# Antibody side chains at a loop and strand of a PTS subunit IIB

A glutamate in a surface loop of the target, PTS sugar transporter subunit IIB from an unclassified Paenibacillus, lay against several consecutive residues of the starting antibody Fv. All structures and outcomes here came from structure prediction, and binding was never measured.

Target: MNVSVVCSLGLGTSFLLRLQTEQIFKDHGIPAIIQHIDLMTARSTVSDLYITTINHEFDPLGNKGTVVLIENVLDIDELKGKIDHFLKENNYV

Starting Fv: VH: EVQLVESGGVVVQPGGSLRLSCAASGFTFKDYIMSWVRQAPGKGLEWVSLIYPGGLITYYADSVKGRFTISRDNSKNSLYLQMSSLRAEDTALYYCASPKNPIIIRANYGMDVWGKGTTVTVSS VL: DIQMTQSPSSLSASVGDRVTITCQASQVINKYLNWYQQKPGKAPKLLIYDAKKLQTGVPSRFSGSGSGTDFTFTISSLQPEDIATYYCQQGYDNPLTFGPGTKVDIK

This is the structural model for those sequences.
């Protein structure tokens, strides 16, 4: 599975999201390639899942991956809950 | 209980303006794409507009582009449609709609939860 | 914009009959097609998403098939409560578009 953690500014924020996302996928035992990339690169990158913040929402256009929006990057339960929902909806769990 | 309740539909003259509201409850409104869909009397469904959870991305049907503005207030769990330059063909029952289960943006744009609608009549 | 057509515009069938409705997109939309049921005076109800996935709580007599531009919706054994208008809707590209609808009645 390919996962893009999308960032525009504030490298610390996107780094935190990437680390937390890596741990969530590891805890599920689901192999994933997880990158953090900027918004422009995300639109040209094919991913199954895009993780970004509400302030940096985007339409993946023709790529058709799922976009998860996070309001509070410090809330691990928000991120975990939204990833868990994605995994269930797509039959990974 | 998941619920969408539209309001603000009235009789209005051509060229007039009107703002529709949609109150959401029973789910985390701020996580969802929201749509407006309309149905003219005796006619089929017509998608009107949608707005992304953060309010930064909007899309419109060609028939309403430049005349209608979709917006949301996540602190009030409310969706809005500001209509201007109204025409007779805008007469319809207006629904708000959203996906019920996904807290994420999905490519299929399936609309799982619907309100009962509010009626707009544009008549001279 | 993606135009959607449906056939037939209306039909009448007997209880227990197999009913088939077709939907065609003006360009390739892959699997991104949804089917809705609307009963008179009611809001639409999502029955099928991604061309063939049945929404939770929807009876198994409803099914969908197809990919690309040509899609089929089937009621395997028509029931009296299935009197409604059925709409397809492409979710591939904005602006989203519905088909014109198919009215299903009982003889």
């Amino acid at each position: 599975m390919n996962v893009s953690v999308v960032c525009s500014l504030g490298l610390g924020t996107s780094f935190l999201l990437r680390l937390q996302t890596e741990q969530i996928f590891k805890d599920h035992g689901i192999p994933a390639i997880i990158q953090h990339i900027d918004l422009m690169t995300a639109r040209s990158t094919v991913s199954d899942l895009y993780i970004t913040t509400i302030n940096h929402e985007f339409d993946p256009l023709g790529n058709k991956g799922t976009v998860v929006l996070i309001e509070n990057v410090l809330d691990i339960d928000e991120l975990k809950g939204k990833i868990d929902h994605f995994l269930k909806e797509n039959n990974y769990v | 209980e998941v619920q969408l309740v539209e309001s603000g539909g009235v009789v209005v003259q051509p060229g007039g303006s009107l703002r529709l509201s949609c109150a959401a409850s029973g789910f985390t409104f701020k996580d969802y794409i929201m749509s407006w869909v309309r149905q003219a009397p005796g006619k089929g469904l017509e998608w009107v507009s949608l707005i992304y959870p953060g309010g930064l991305i909007t899309y419109y049907a060609d028939s309403v582009k430049g005349r209608f503005t979709i917006s949301r207030d996540n602190s009030k769990n409310s969706l809005y449609l500001q209509m201007s330059s109204l025409r007779a063909e805008d007469t319809a029952l207006y629904y708000c709609a959203s996906p019920k289960n996904p807290i994420i943006i999905r490519a299929n744009y399936g609309m799982d939860v619907w309100g009962k609608g509010t009626t707009v009549t544009v008549s001279s | 914009d993606i135009q959607m057509t449906q056939s037939p515009s209306s039909l009448s069938a007997s209880v227990g009959d197999r009913v088939t409705i077709t939907c065609q997109a003006s360009q390739v939309i892959n699997k991104y097609l949804n089917w809705y049921q609307q009963k008179p005076g009611k809001a639409p109800k999502l029955l099928i998403y991604d061309a063939k996935k049945l929404q939770t709580g929807v009876p198994s007599r409803f099914s969908g098939s197809g990919s690309g531009t040509d899609f089929t919706f089937t009621i395997s054994s028509l029931q009296p409560e299935d009197i409604a208008t059925y709409y397809c809707q492409q979710g591939y590209d904005n602006p989203l578009t519905f088909g014109p609808g198919t009215k299903v009645d009982i003889k």

Numbering runs sequentially along each chain, and antibody residues are labelled heavy or light. The glutamate, target E57, was hydrogen-bonded to the backbone of heavy CDR-H2. CDR-H3 lay over the neighbouring strand and helix, while the light chain met target K64. Each design was compared with its parent, the best design up to then.

## 1. Heavy P53R, N101T and I104V

According to the prediction, this design bound far worse than the parent. Heavy P53 had rested on target L69, heavy I104 on target T66, and heavy N101 had grazed the helix. The variant had no reliable placement, so its contacts could not assign blame.

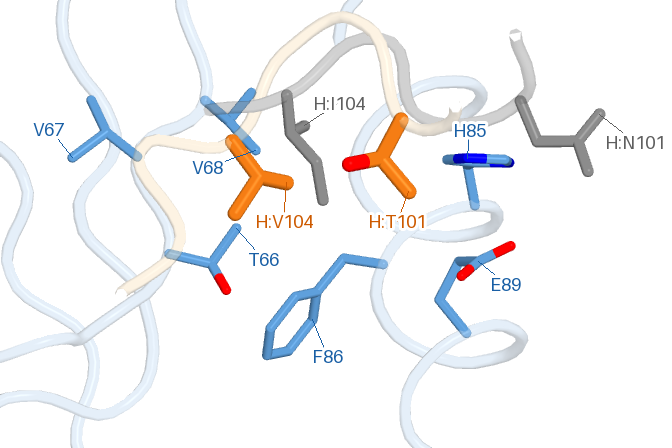
Heavy I104V and N101T, overlaid on the parent's pose near target T66, V68 and H85, with old side chains gray, new ones orange and target residues blue. Throughout, dashed lines are the polar contacts of just the one model drawn; the text follows the consensus of the predictions, so the two can differ.

## 2. Heavy Y52W and Y109P

The predicted consequence was stronger binding, and both swaps were kept. Heavy Y52 had touched target E57 and D59, and tryptophan also reached F58 and V67. Heavy position 109 lost a marginal contact with target D59. The larger ring plausibly covered more nonpolar surface, though neither swap was tried alone.

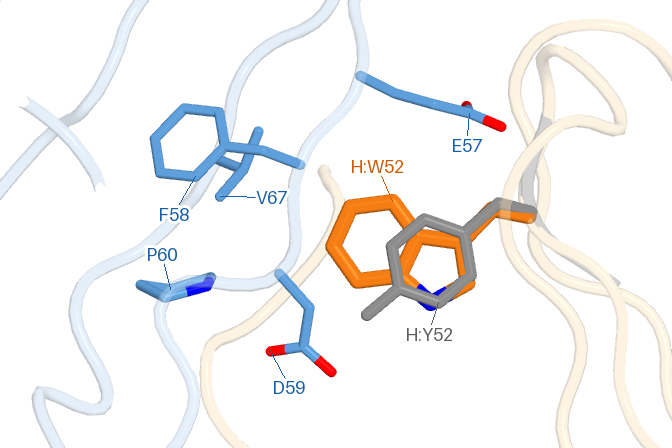
Heavy Y52W beside target E57, F58, D59 and V67.

## 3. Heavy R106E and light Y92D

The model's guess was that these swaps left binding unchanged, so the parent stayed. Heavy R106 had leaned on target K64, which glutamate only brushed. Light D92 kept its backbone hydrogen bond to that lysine and traded ring packing for a salt bridge. Exposed ion pairs often gain little because water competes for both charges.

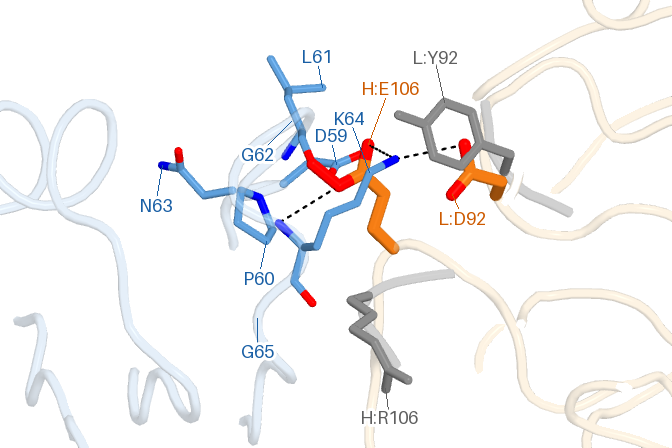
Heavy R106E and light Y92D around target K64.

## 4. Heavy K30R, heavy G54K and light Y92G

This design was predicted to bind far worse and had no dependable pose. In the parent, heavy K30 paired with target E71, the heavy G54 backbone bonded to target E57, and light Y92 held target K64. Any of these might have been disturbed.

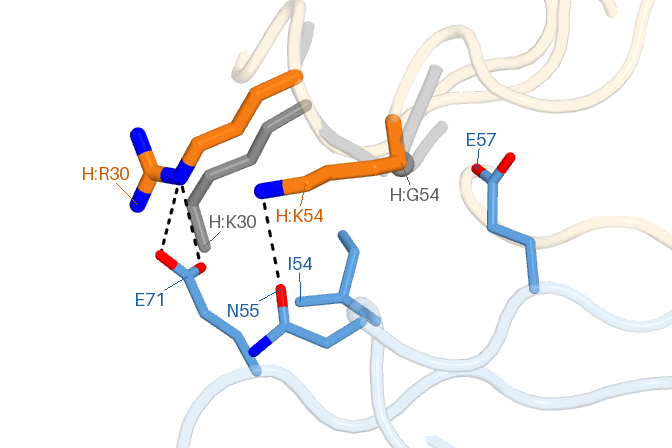
Heavy G54K and K30R near target E57 and E71.

## 5. Heavy I105V

The computed consequence was preserved binding, and the swap was not kept. Both side chains merely grazed target T66, so removing a methyl group probably cost little. New light-chain contacts with target E89 and K64 brought no net gain.

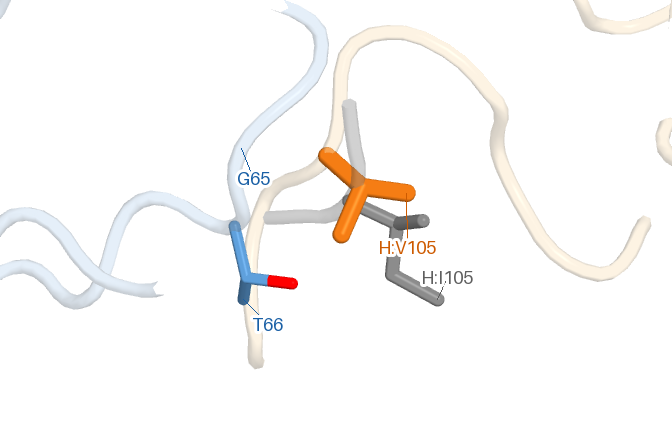
Heavy I105V beside target G65 and T66.

## 6. Heavy G54S

The model suggested that this swap weakened binding. Serine kept the backbone bond to target E57, added another hydrogen bond to it and touched target I54. However, heavy G55 lost its bond to target E57, heavy W52 left target V67, and heavy L56 left target N55. Glycine probably allowed a loop shape that served its neighbours.

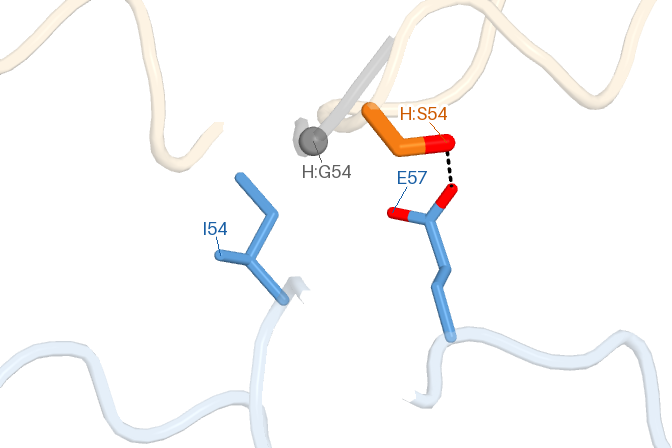
Heavy G54S beside target I54 and E57.

## 7. Heavy P53R

According to the prediction, this variant bound far worse. Proline had nestled against target I54 and L69, whereas arginine gave no trustworthy pose. A long, charged side chain presumably suited that nonpolar spot poorly. This swap alone could have accounted for design 1.

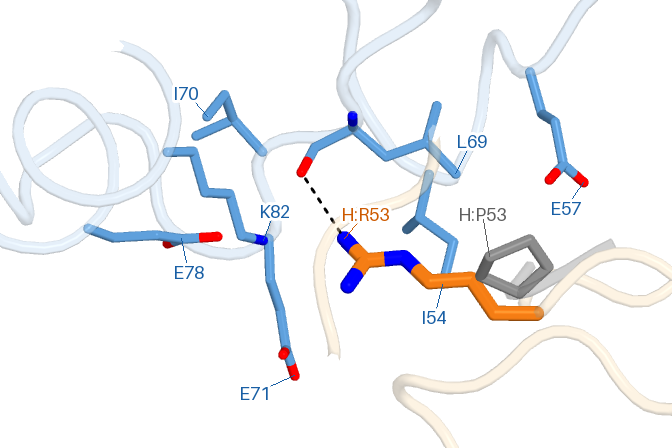
Heavy P53R near target I54, L69 and E71.

## 8. Heavy W52H

The predicted consequence was much weaker binding. Tryptophan had spanned target E57, F58, D59 and V67, but histidine retained only D59. The smaller, more polar ring apparently could not bridge loop and strand, which supported tryptophan's role in design 2.

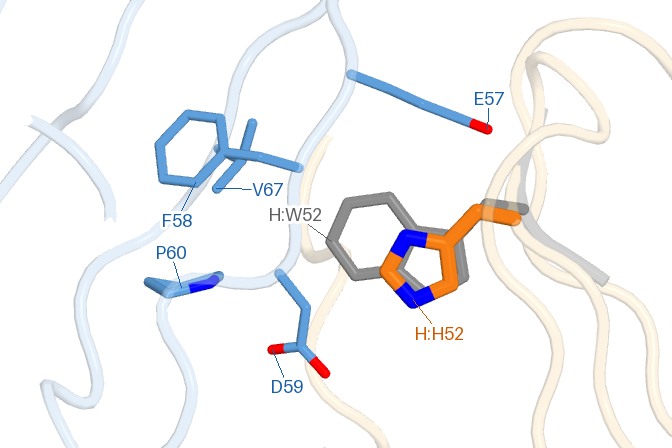
Heavy W52H facing target F58, D59 and V67.

## 9. Heavy I103T

The model's estimate was that binding stayed the same, and isoleucine was retained. It had contacted target T66, V68, H85 and F86. Threonine instead hydrogen-bonded to target K82 and paired its backbone with target L69. The polar contacts seemingly offset the lost packing.

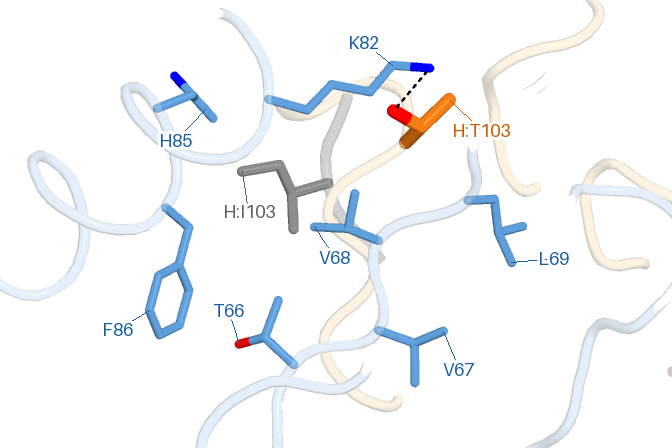
Heavy I103T among target V68, L69, K82 and H85.

## 10. Heavy R106Q

This variant was predicted to bind no differently, and the parent stood. Glutamine exchanged arginine's contact with target K64 for contacts with P60 and T66. As in design 3, positive charge seemed unnecessary here.

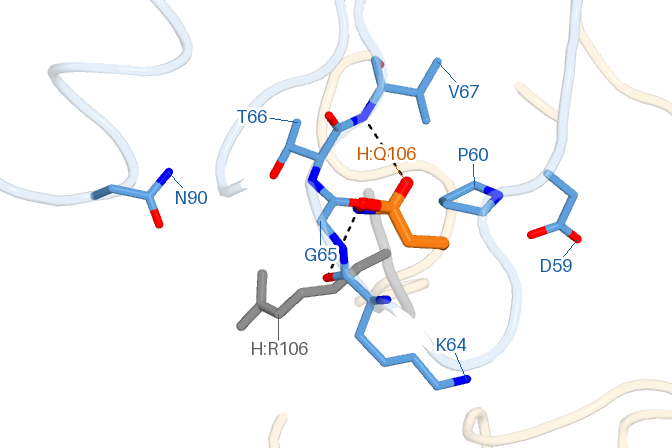
Heavy R106Q near target P60, K64 and T66.

## 11. Heavy R106G

The modelled consequence was stronger binding, and this design became the parent. Glycine gave up arginine's packing and only skimmed target K64, G65 and T66. Meanwhile, heavy I105 and light K53 gained contacts with target E89. Removing the side chain may have let CDR-H3 settle differently.

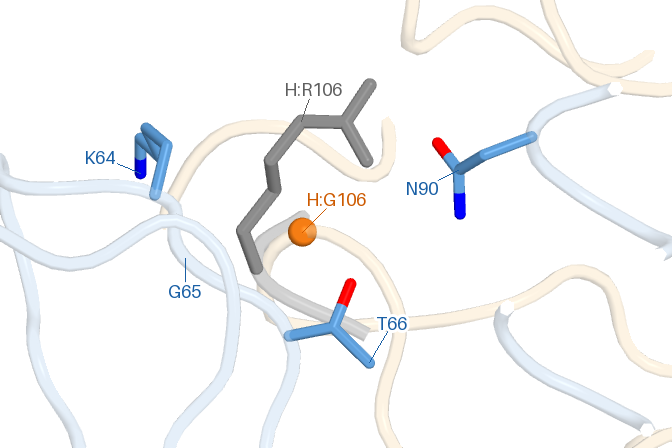
Heavy R106G beside target K64, G65 and T66.

## 12. Heavy I104Y, G106R and A107R

The model indicated that these swaps strengthened binding, and all were carried forward. Heavy position 104 traded a backbone bond with target V67 for tyrosine packing against target V68, K82 and H85, between strand and helix. Heavy A107 had lacked steady contacts. Arginine there formed a salt bridge with target D59, lay against P60 and V67, and bonded to the backbone of N63 and G65.

The restored heavy R106 hardly met the target, so glycine was not essential. Positions 104 and 107 were the likelier contributors, though neither swap was isolated.

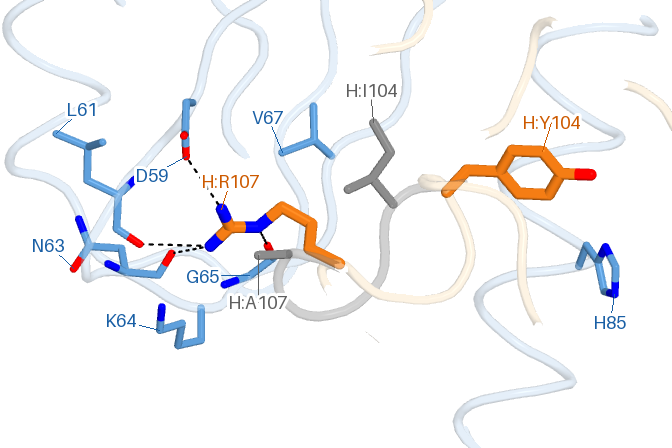
Heavy I104Y and A107R near target D59, G65, V67 and H85.

## 13. Heavy Y104T and R106L

According to the prediction, this design bound far worse. Threonine only brushed the strand, losing tyrosine's hold on target V68, K82 and H85. Leucine found no steady partner. Since heavy position 106 had tolerated varied residues, the missing ring was the likelier cause.

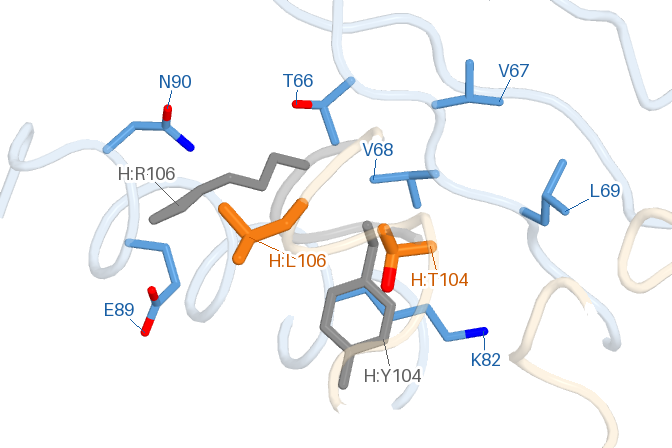
Heavy Y104T and R106L near target T66, V68 and K82.

## 14. Heavy R107Q

The computed consequence was unchanged binding, and arginine stayed. Glutamine kept the contact with target P60 and the bond to the G65 backbone, but lost the others, including the D59 salt bridge. Reach and hydrogen bonding therefore seemed to matter more than charge.

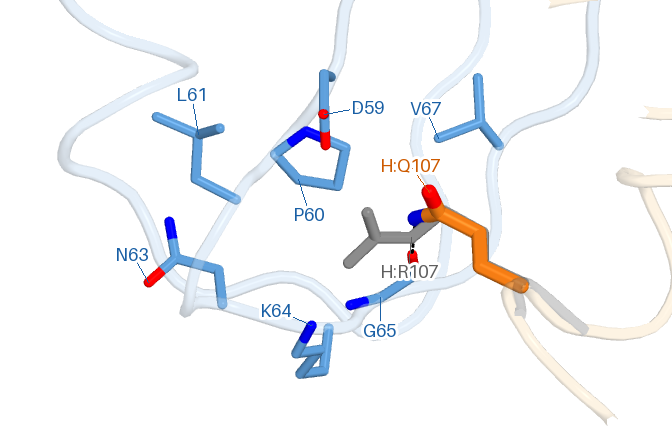
Heavy R107Q near target D59, P60 and G65.

## 15. Heavy D31E and Y104M

The model's verdict was that these swaps greatly weakened binding. Heavy D31 had paired with target K82, whereas the longer glutamate sat near the like charges of target E71 and E78. Methionine left tyrosine's site for target T66, F86 and E89, and heavy I103 and I105 lost contacts. Repulsion, altered packing or both could have been responsible.

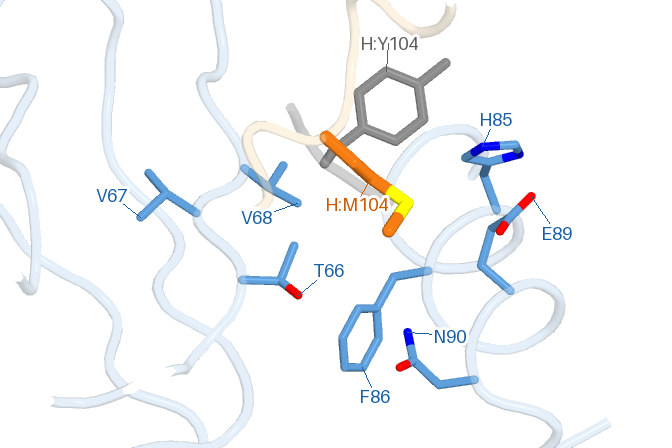
Heavy Y104M near target T66, F86 and E89.

## 16. Heavy I57H

This variant was predicted to bind far worse and could not be placed with confidence. Isoleucine had bonded through its backbone to target E57 and lain along E57, F58 and D59. A flat, polar ring probably fitted poorly there and may have disturbed the backbone pairing.

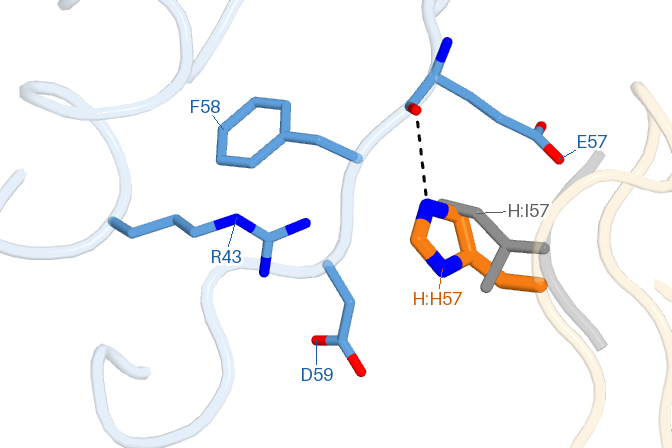
Heavy I57H beside target E57, F58 and D59.

## 17. Heavy Y104S, heavy R107N and light Y32F

The predicted consequence was weaker binding, and the pose shifted. Serine only grazed target T66, losing tyrosine's packing. Asparagine just reached target K64, giving up arginine's network, and light F32 no longer held that lysine. These losses could not be separated, nor did the contacts explain why the drop was milder than in design 13.

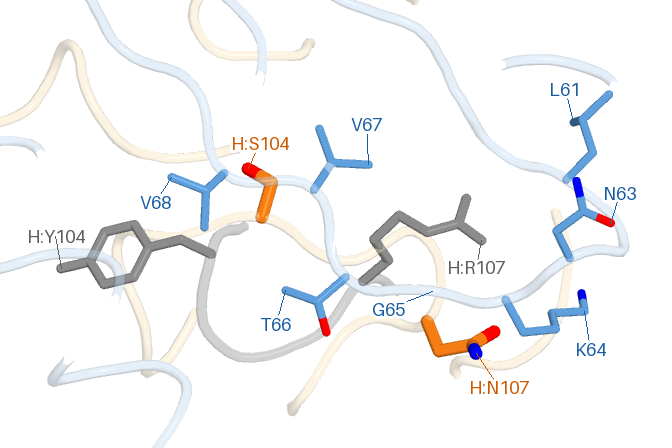
Heavy R107N and Y104S near target K64, T66 and V68.

## What the predictions favor

The best was design 12, predicted to bind far better than the start. It carried heavy Y52W, I104Y, A107R and Y109P, with heavy position 106 back at arginine.

Final Fv: VH: EVQLVESGGVVVQPGGSLRLSCAASGFTFKDYIMSWVRQAPGKGLEWVSLIWPGGLITYYADSVKGRFTISRDNSKNSLYLQMSSLRAEDTALYYCASPKNPIYIRRNPGMDVWGKGTTVTVSS VL: DIQMTQSPSSLSASVGDRVTITCQASQVINKYLNWYQQKPGKAPKLLIYDAKKLQTGVPSRFSGSGSGTDFTFTISSLQPEDIATYYCQQGYDNPLTFGPGTKVDIK

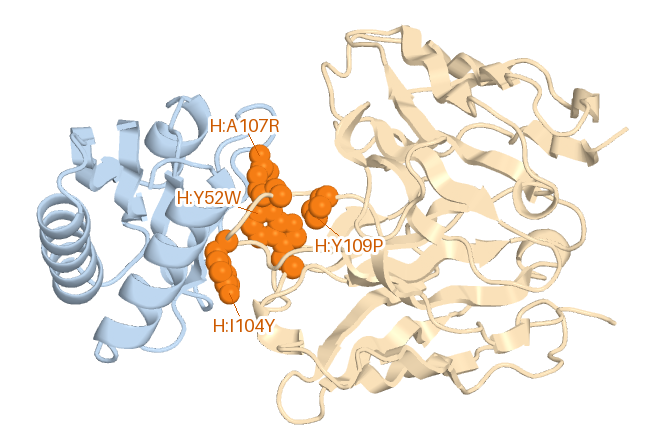
The final complex, with the target pale blue, the antibody pale orange and the changed side chains as orange spheres.

At the target's E57–D59 loop, the predictions favored a CDR-H2 that preserved its backbone hydrogen bonds. That meant a large aromatic ring at heavy 52, proline at 53 against target L69, glycine at 54 and isoleucine at 57.

Between strand and helix, they favored tyrosine at heavy 104, although it was only ever changed alongside other residues. At heavy 107, a long hydrogen-bond donor, arginine or glutamine, reached the target G65 backbone. Heavy K30 and D31 supplied charges complementary to target E71 and K82, and light Y32 and Y92 flanked target K64. Heavy 103, 105 and 106 tolerated change in the parents where they were tried singly.

The clearest things to avoid were histidine at heavy 52 or 57, arginine at 53 and serine at 54. Extra hydrogen bonds or salt bridges did not by themselves improve predicted binding.